The target was a translation initiation factor from a Marinimicrobia bacterium.

Target sequence: MIGNKSKVVFSTNPNYQEKGEGRVGTLENEQQQLRVWRKRLGGGRIVTLIKGFIGADEDLQSLGKLLKSSCSAGGTVKNGEVLIQGDHRDKIVNLLNDKGYKAKASGG

Starting nanobody, numbered sequentially along the chain: EVQLVESGGGLVQAGGSLRLFCAASGFILRNDHVAWLRQAPGKRREWVALIGDDGKTFYADSVKDRFTISRDNAKNTVSLQMNSLKPEDTAIYFCARNDADGNTLWGQGTQVTVSS

All structures and binding effects described here were computed, not measured.

Variant A100H + D101M, set against the starting design as the reference, showed essentially no change in predicted affinity. In the reference, the backbones of CDR3 residues Ala100 and Asp101 hydrogen-bonded to target Arg35 and Trp37, respectively, and Asp101 also lay against Trp37. The variant could not be placed reliably, so the fate of those bonds was unknown, and it was not kept.

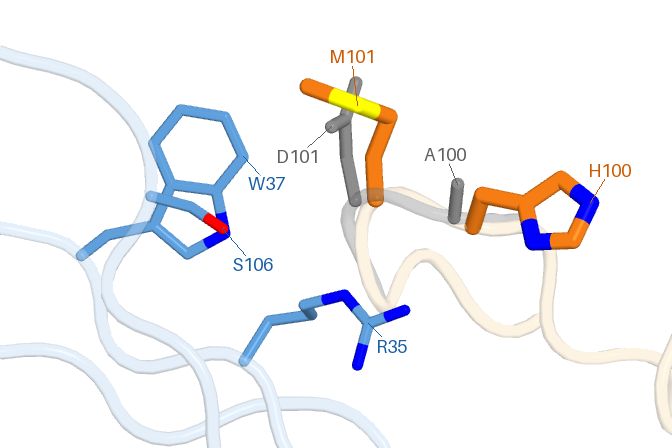
D101M and A100H near target Arg35 and Trp37, with old side chains in gray, new ones in orange and target residues in blue. These views use one predicted model apiece and draw its polar contacts as dashes; the discussion ignores those that don't recur across predictions.

The next trial made the change A35M + N98F, and predicted binding declined. Binder Ala35, in CDR1, had made no lasting contact, while Asn98, in CDR3, had hydrogen-bonded to the backbone of target Gly52. Phenylalanine has no polar side-chain group to offer, but without a dependable pose that explanation remained a guess.

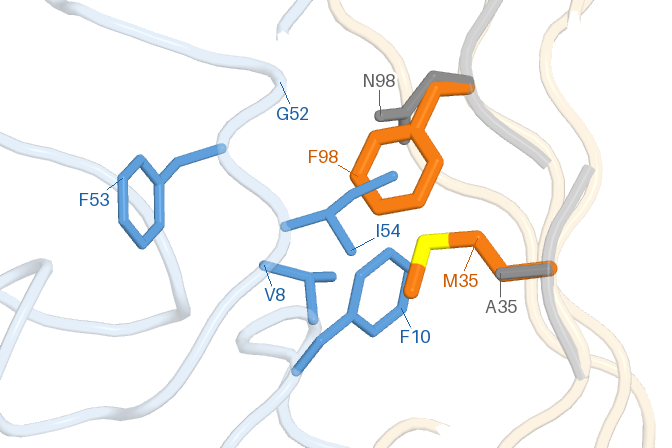
N98F and A35M, overlaid on the earlier pose, near target Phe10, Gly52 and Ile54.

For A96R + D101K, the predicted direction was downward. The pair added positive charge to CDR3, at the previously unengaged Ala96 and in place of the aspartate beside target Trp37. Target Arg35 nearby might have disfavored the lysine, although the model was too uncertain to show it.

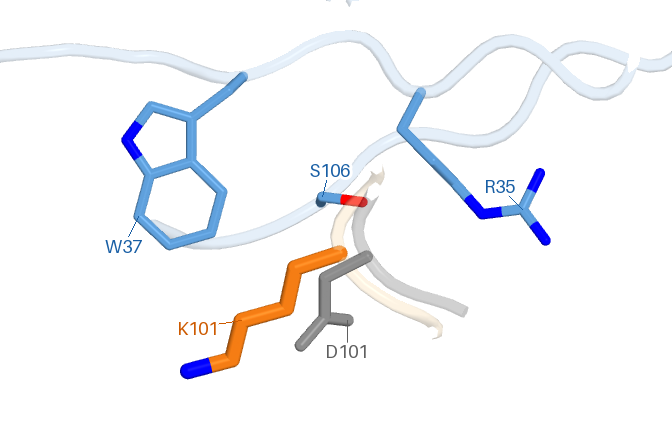
D101K beside target Arg35 and Trp37.

When D101I + T104R went into the binder, predicted affinity fell. Isoleucine offered target Trp37 a branched hydrocarbon in place of a carboxylate, and arginine replaced a CDR3 threonine with no persistent contact. No clear binding mode emerged to explain the loss.

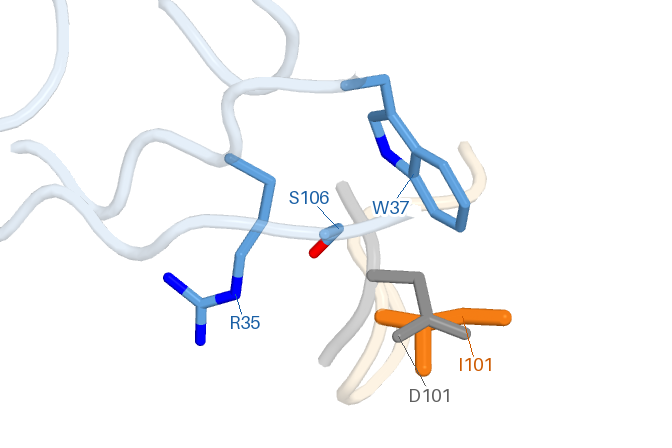
D101I, overlaid on the earlier pose, beside target Arg35 and Trp37.

With D53E + G102A applied, modelled binding went down. Binder Asp53, in CDR2, had hydrogen-bonded to target Gln33, and Gly102, in CDR3, had grazed target Arg35, Lys51 and Gly52. Each substitution added just one carbon, yet the variant's position was unresolved, and the starting design remained the reference.

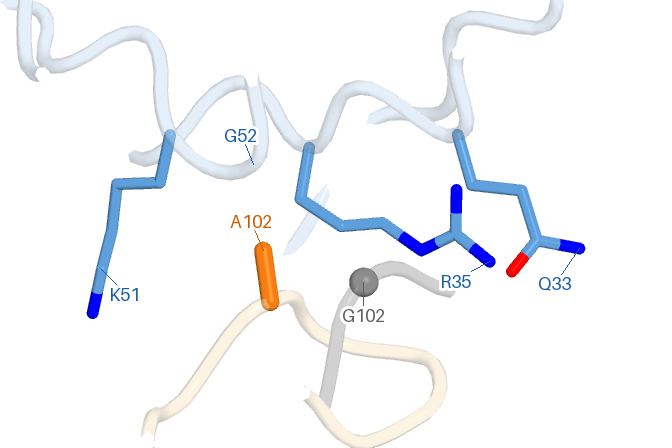
G102A among target Gln33, Arg35, Lys51 and Gly52.

On introducing H33R + A96I, the predicted verdict was a large improvement, and this became the reference. In CDR1, His33 had simply rested against target Gln33. The longer arginine kept that contact and hydrogen-bonded to the backbone of target Gln31. Ile96 reached target Ile54, a hydrophobic pairing the alanine had not made.

The binder also shifted, so that framework Arg44 and Arg45 formed salt bridges with target Asp59 and Asp57, respectively, and framework Glu46 met target Gly25. The gain may have owed much to this reseating and could not be assigned to either substitution alone.

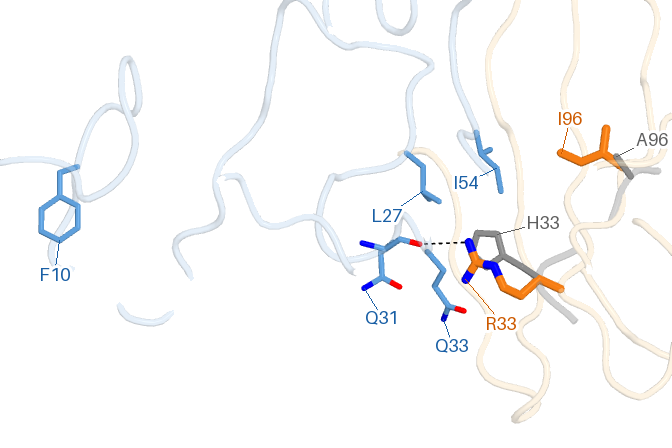
H33R and A96I with target Leu27, Gln31, Gln33 and Ile54.

Variant R33N + A100K showed a large loss in predicted affinity against the new reference. Asparagine was perhaps too short to reproduce the arginine's bond to target Gln31, and Lys100 put a positive charge where the binder's backbone had bonded to target Arg35. No trustworthy pose was available to test either idea.

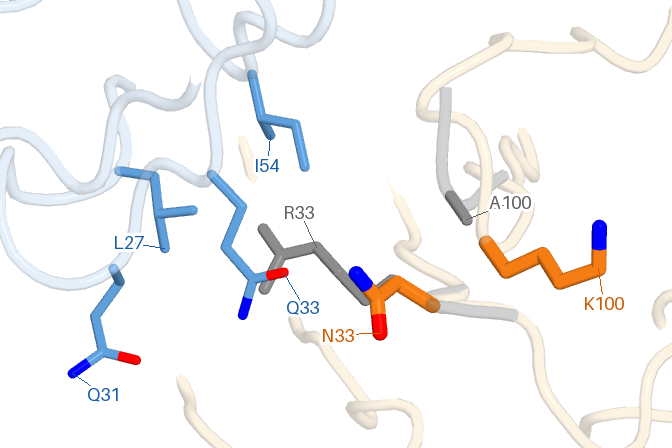
R33N and A100K, overlaid on the earlier pose, with target Leu27, Gln31, Gln33 and Ile54.

The binder was then given I96Y + N98V, and the computed outcome was a decline. Tyr96 stayed against target Ile54 and added a hydrogen bond to the backbone of target Phe53. Val98 settled against target Gly52, where Asn98 had by now only brushed Gly52 and Ile54. Framework Trp47, however, gained contact with Ile54 while losing its packing against target Gly25 and Thr26. The extra hydrogen bond apparently did not make up for the other changes.

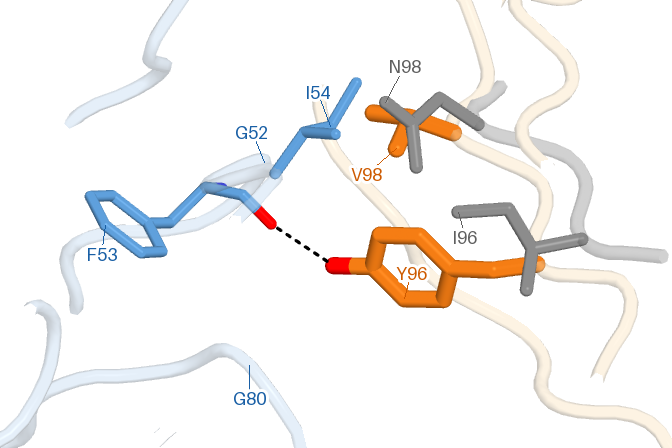
I96Y and N98V near target Gly52, Phe53 and Ile54.

For A35L + F58G, predicted binding moved sharply downward. Leu35 pressed against target Leu27 and Ile54, where alanine had only skimmed Ile54, while removing the CDR2 ring of Phe58 left little contact with target Gln31. The binder shifted, losing the Arg44 salt bridge to target Asp59, and both the Glu46 contact and the Trp47 backbone hydrogen bond with target Gly25. Closer local packing seemed a poor exchange for those framework anchors.

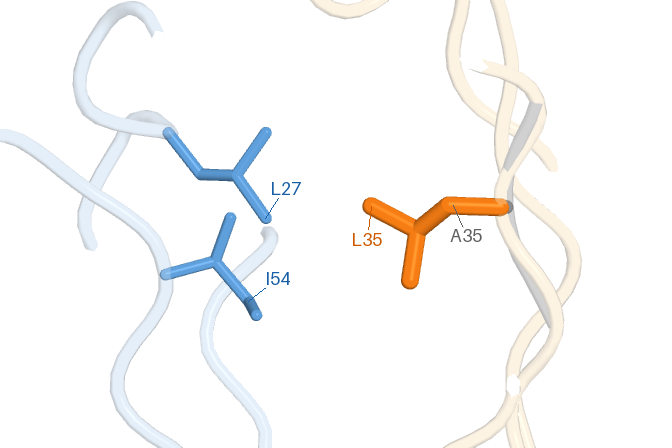
A35L near target Leu27 and Ile54, with the old binder overlaid on the new pose.

When N98F + D101M was put into the binder, predicted affinity fell steeply. An aromatic ring replaced the asparagine at the edge of target Gly52 and Ile54, and methionine replaced the aspartate against target Trp37. The pose was too doubtful to interpret, although both variants containing Phe98 had now fared poorly.

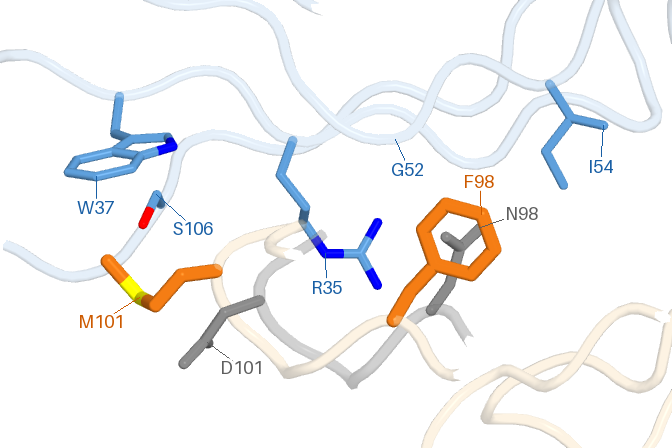
D101M and N98F with target Arg35, Trp37, Gly52 and Ile54.

Applying R33I + L50I sent modelled binding far down. Isoleucine at binder position 33 had no side-chain donor for the backbone of target Gln31. In CDR2, L50I moved the branch point of a side chain that had nestled against target Leu27. With no settled placement, their effects could not be separated.

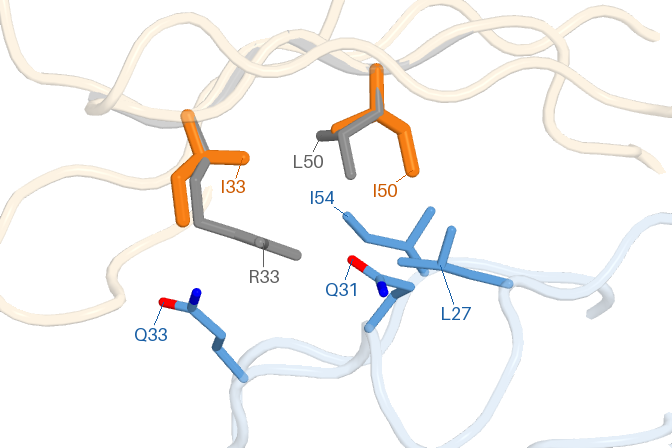
R33I and L50I, overlaid on the earlier pose, near target Leu27, Gln31, Gln33 and Ile54.

With L50W + G102Q, the predicted verdict was severe impairment. In the reference, binder Leu50 touched target Leu27, and Gly102 shared a backbone-to-backbone hydrogen bond with target Gly52. Both replacements were much bulkier, so crowding was plausible, but the prediction gave no firm geometry.

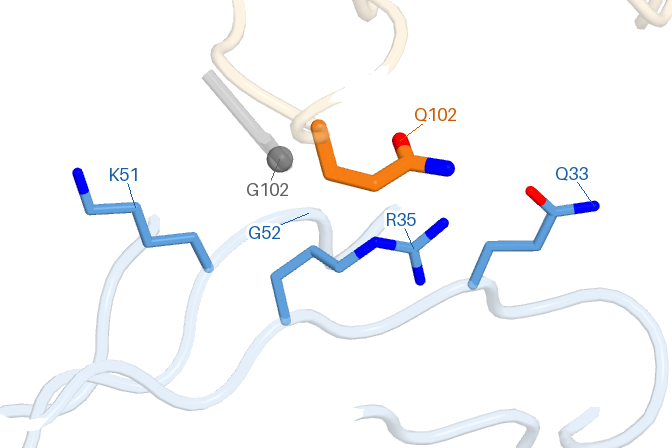
G102Q, overlaid on the earlier pose, among target Gln33, Arg35, Lys51 and Gly52.

Variant R33L + F58K showed a loss in predicted affinity. Leu33 made only glancing contact with target Gln31 and Ile54, without the arginine's hydrogen bond, and Lys58 did not maintain the phenylalanine's contact with Gln31. The binder shifted and its Asn98 regained the bond to the target Gly52 backbone, which apparently did not offset the loosened hold on Gln31.

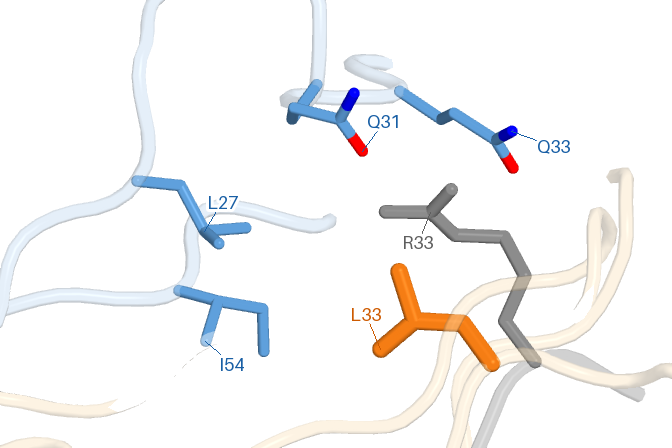
R33L near target Leu27, Gln31, Gln33 and Ile54.

The change R33H + G102K brought a large decline in computed binding. It restored the histidine that had lacked the bond to target Gln31 in the starting design, and placed a lysine near target Arg35 and Lys51. Charge repulsion may have contributed, but the variant's orientation was uncertain.

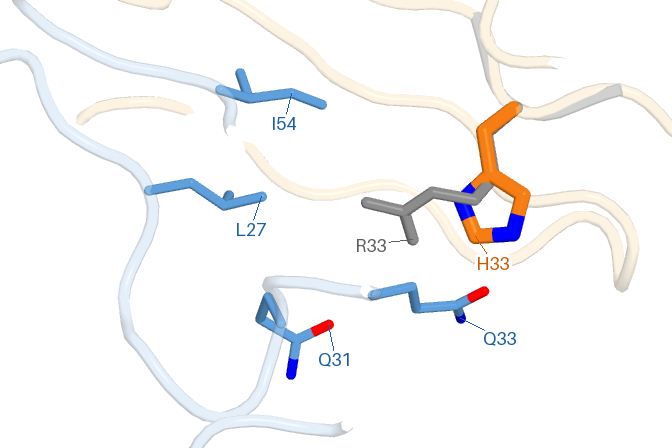
R33H, overlaid on the earlier pose, near target Leu27, Gln31, Gln33 and Ile54.

For F58Y + G102W, the predicted direction was downward. Trp102 spread across target Gln33, Arg35, Lys51 and Gly52, but the glycine's backbone bond was gone, and Tyr58 scarcely reached target Gln31. Binder Arg33 left target Gln31 and Gln33 for the Gly52 backbone and Ile54. Binder Trp47 also met Ile54, while Leu50 lost target Leu27. The new surface seemed to come at the expense of established contacts.

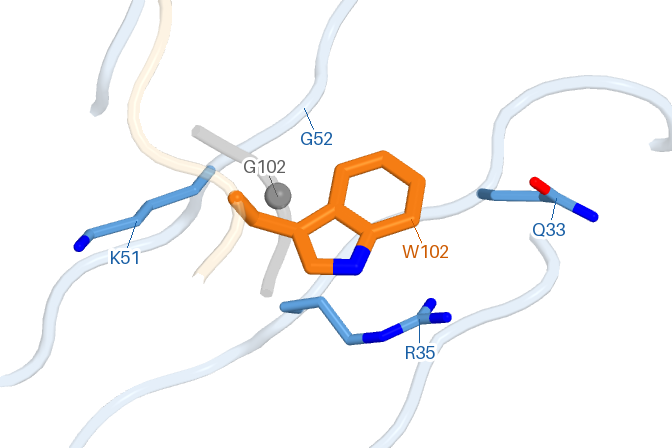
G102W among target Gln33, Arg35, Lys51 and Gly52.

When N98V + A100E was put into the binder, predicted affinity rose, and the variant became the reference. Val98 made firm hydrophobic contact with target Ile54, which asparagine had only brushed. Framework Trp47 joined it there, giving up its packing against target Gly25 but keeping the backbone bond. Glu100 preserved the backbone hydrogen bond to target Arg35, and its charge may have suited that arginine, though no salt bridge appeared. Since Val98 had also featured in a losing pair, its individual contribution remained open.

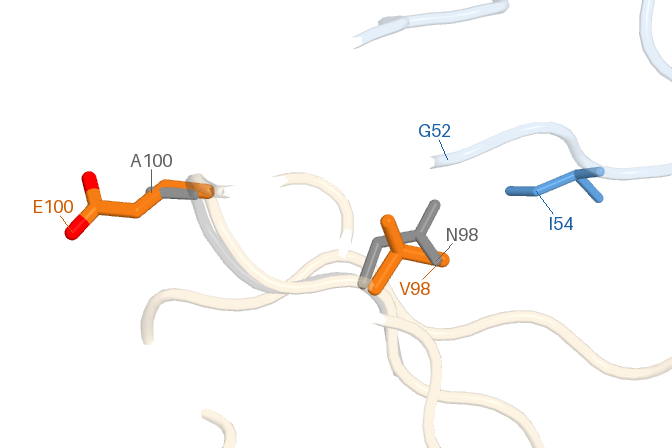
N98V and A100E, with target Gly52 and Ile54.

The best design overall carried H33R + A96I + N98V + A100E. It had a confidently modelled interface and was predicted to bind far better than the start.

Final sequence: EVQLVESGGGLVQAGGSLRLFCAASGFILRNDRVAWLRQAPGKRREWVALIGDDGKTFYADSVKDRFTISRDNAKNTVSLQMNSLKPEDTAIYFCIRVDEDGNTLWGQGTQVTVSS

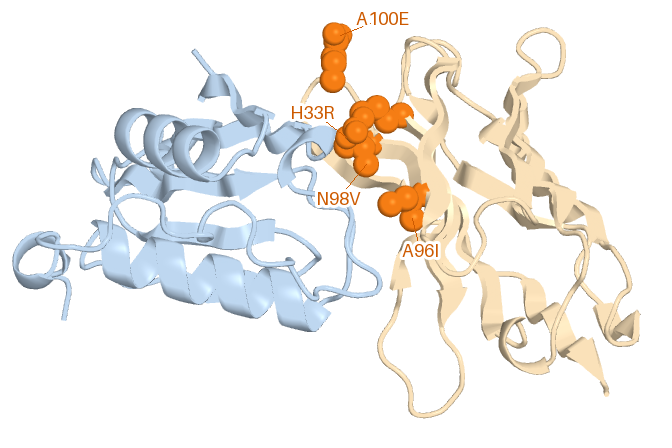
The whole final complex, with the target in pale blue, the binder in pale orange and the side chains that differ from the start as orange spheres.

For this target, the predictions favored compact hydrophobic side chains around its Ile54, namely Ala35, Ile96 and Val98, supported by binder Trp47, which shared target Leu27 with Leu50. They favored a long hydrogen-bond donor, arginine, at binder position 33, together with Phe58, to hold target Gln31. The framework mattered too, with Arg44 and Arg45 facing target Asp59 and Asp57, and Glu46 and Trp47 meeting target Gly25. In CDR3, the preferred arrangement was Glu100, Asp101 and Gly102 bonding through their backbones to target Arg35, Trp37 and Gly52, with Asn103 bonding to target Lys51.

The predictions disfavored replacing binder Arg33, Leu50 or Phe58, putting aromatic rings at 96 or 98, placing lysine at 100 to 102, or adding any of the tested side chains at Gly102. Because every substitution was tested in a pair, these preferences were inferences. More broadly, the models tended to favor new contacts that left the backbone hydrogen bonds and framework salt bridges intact.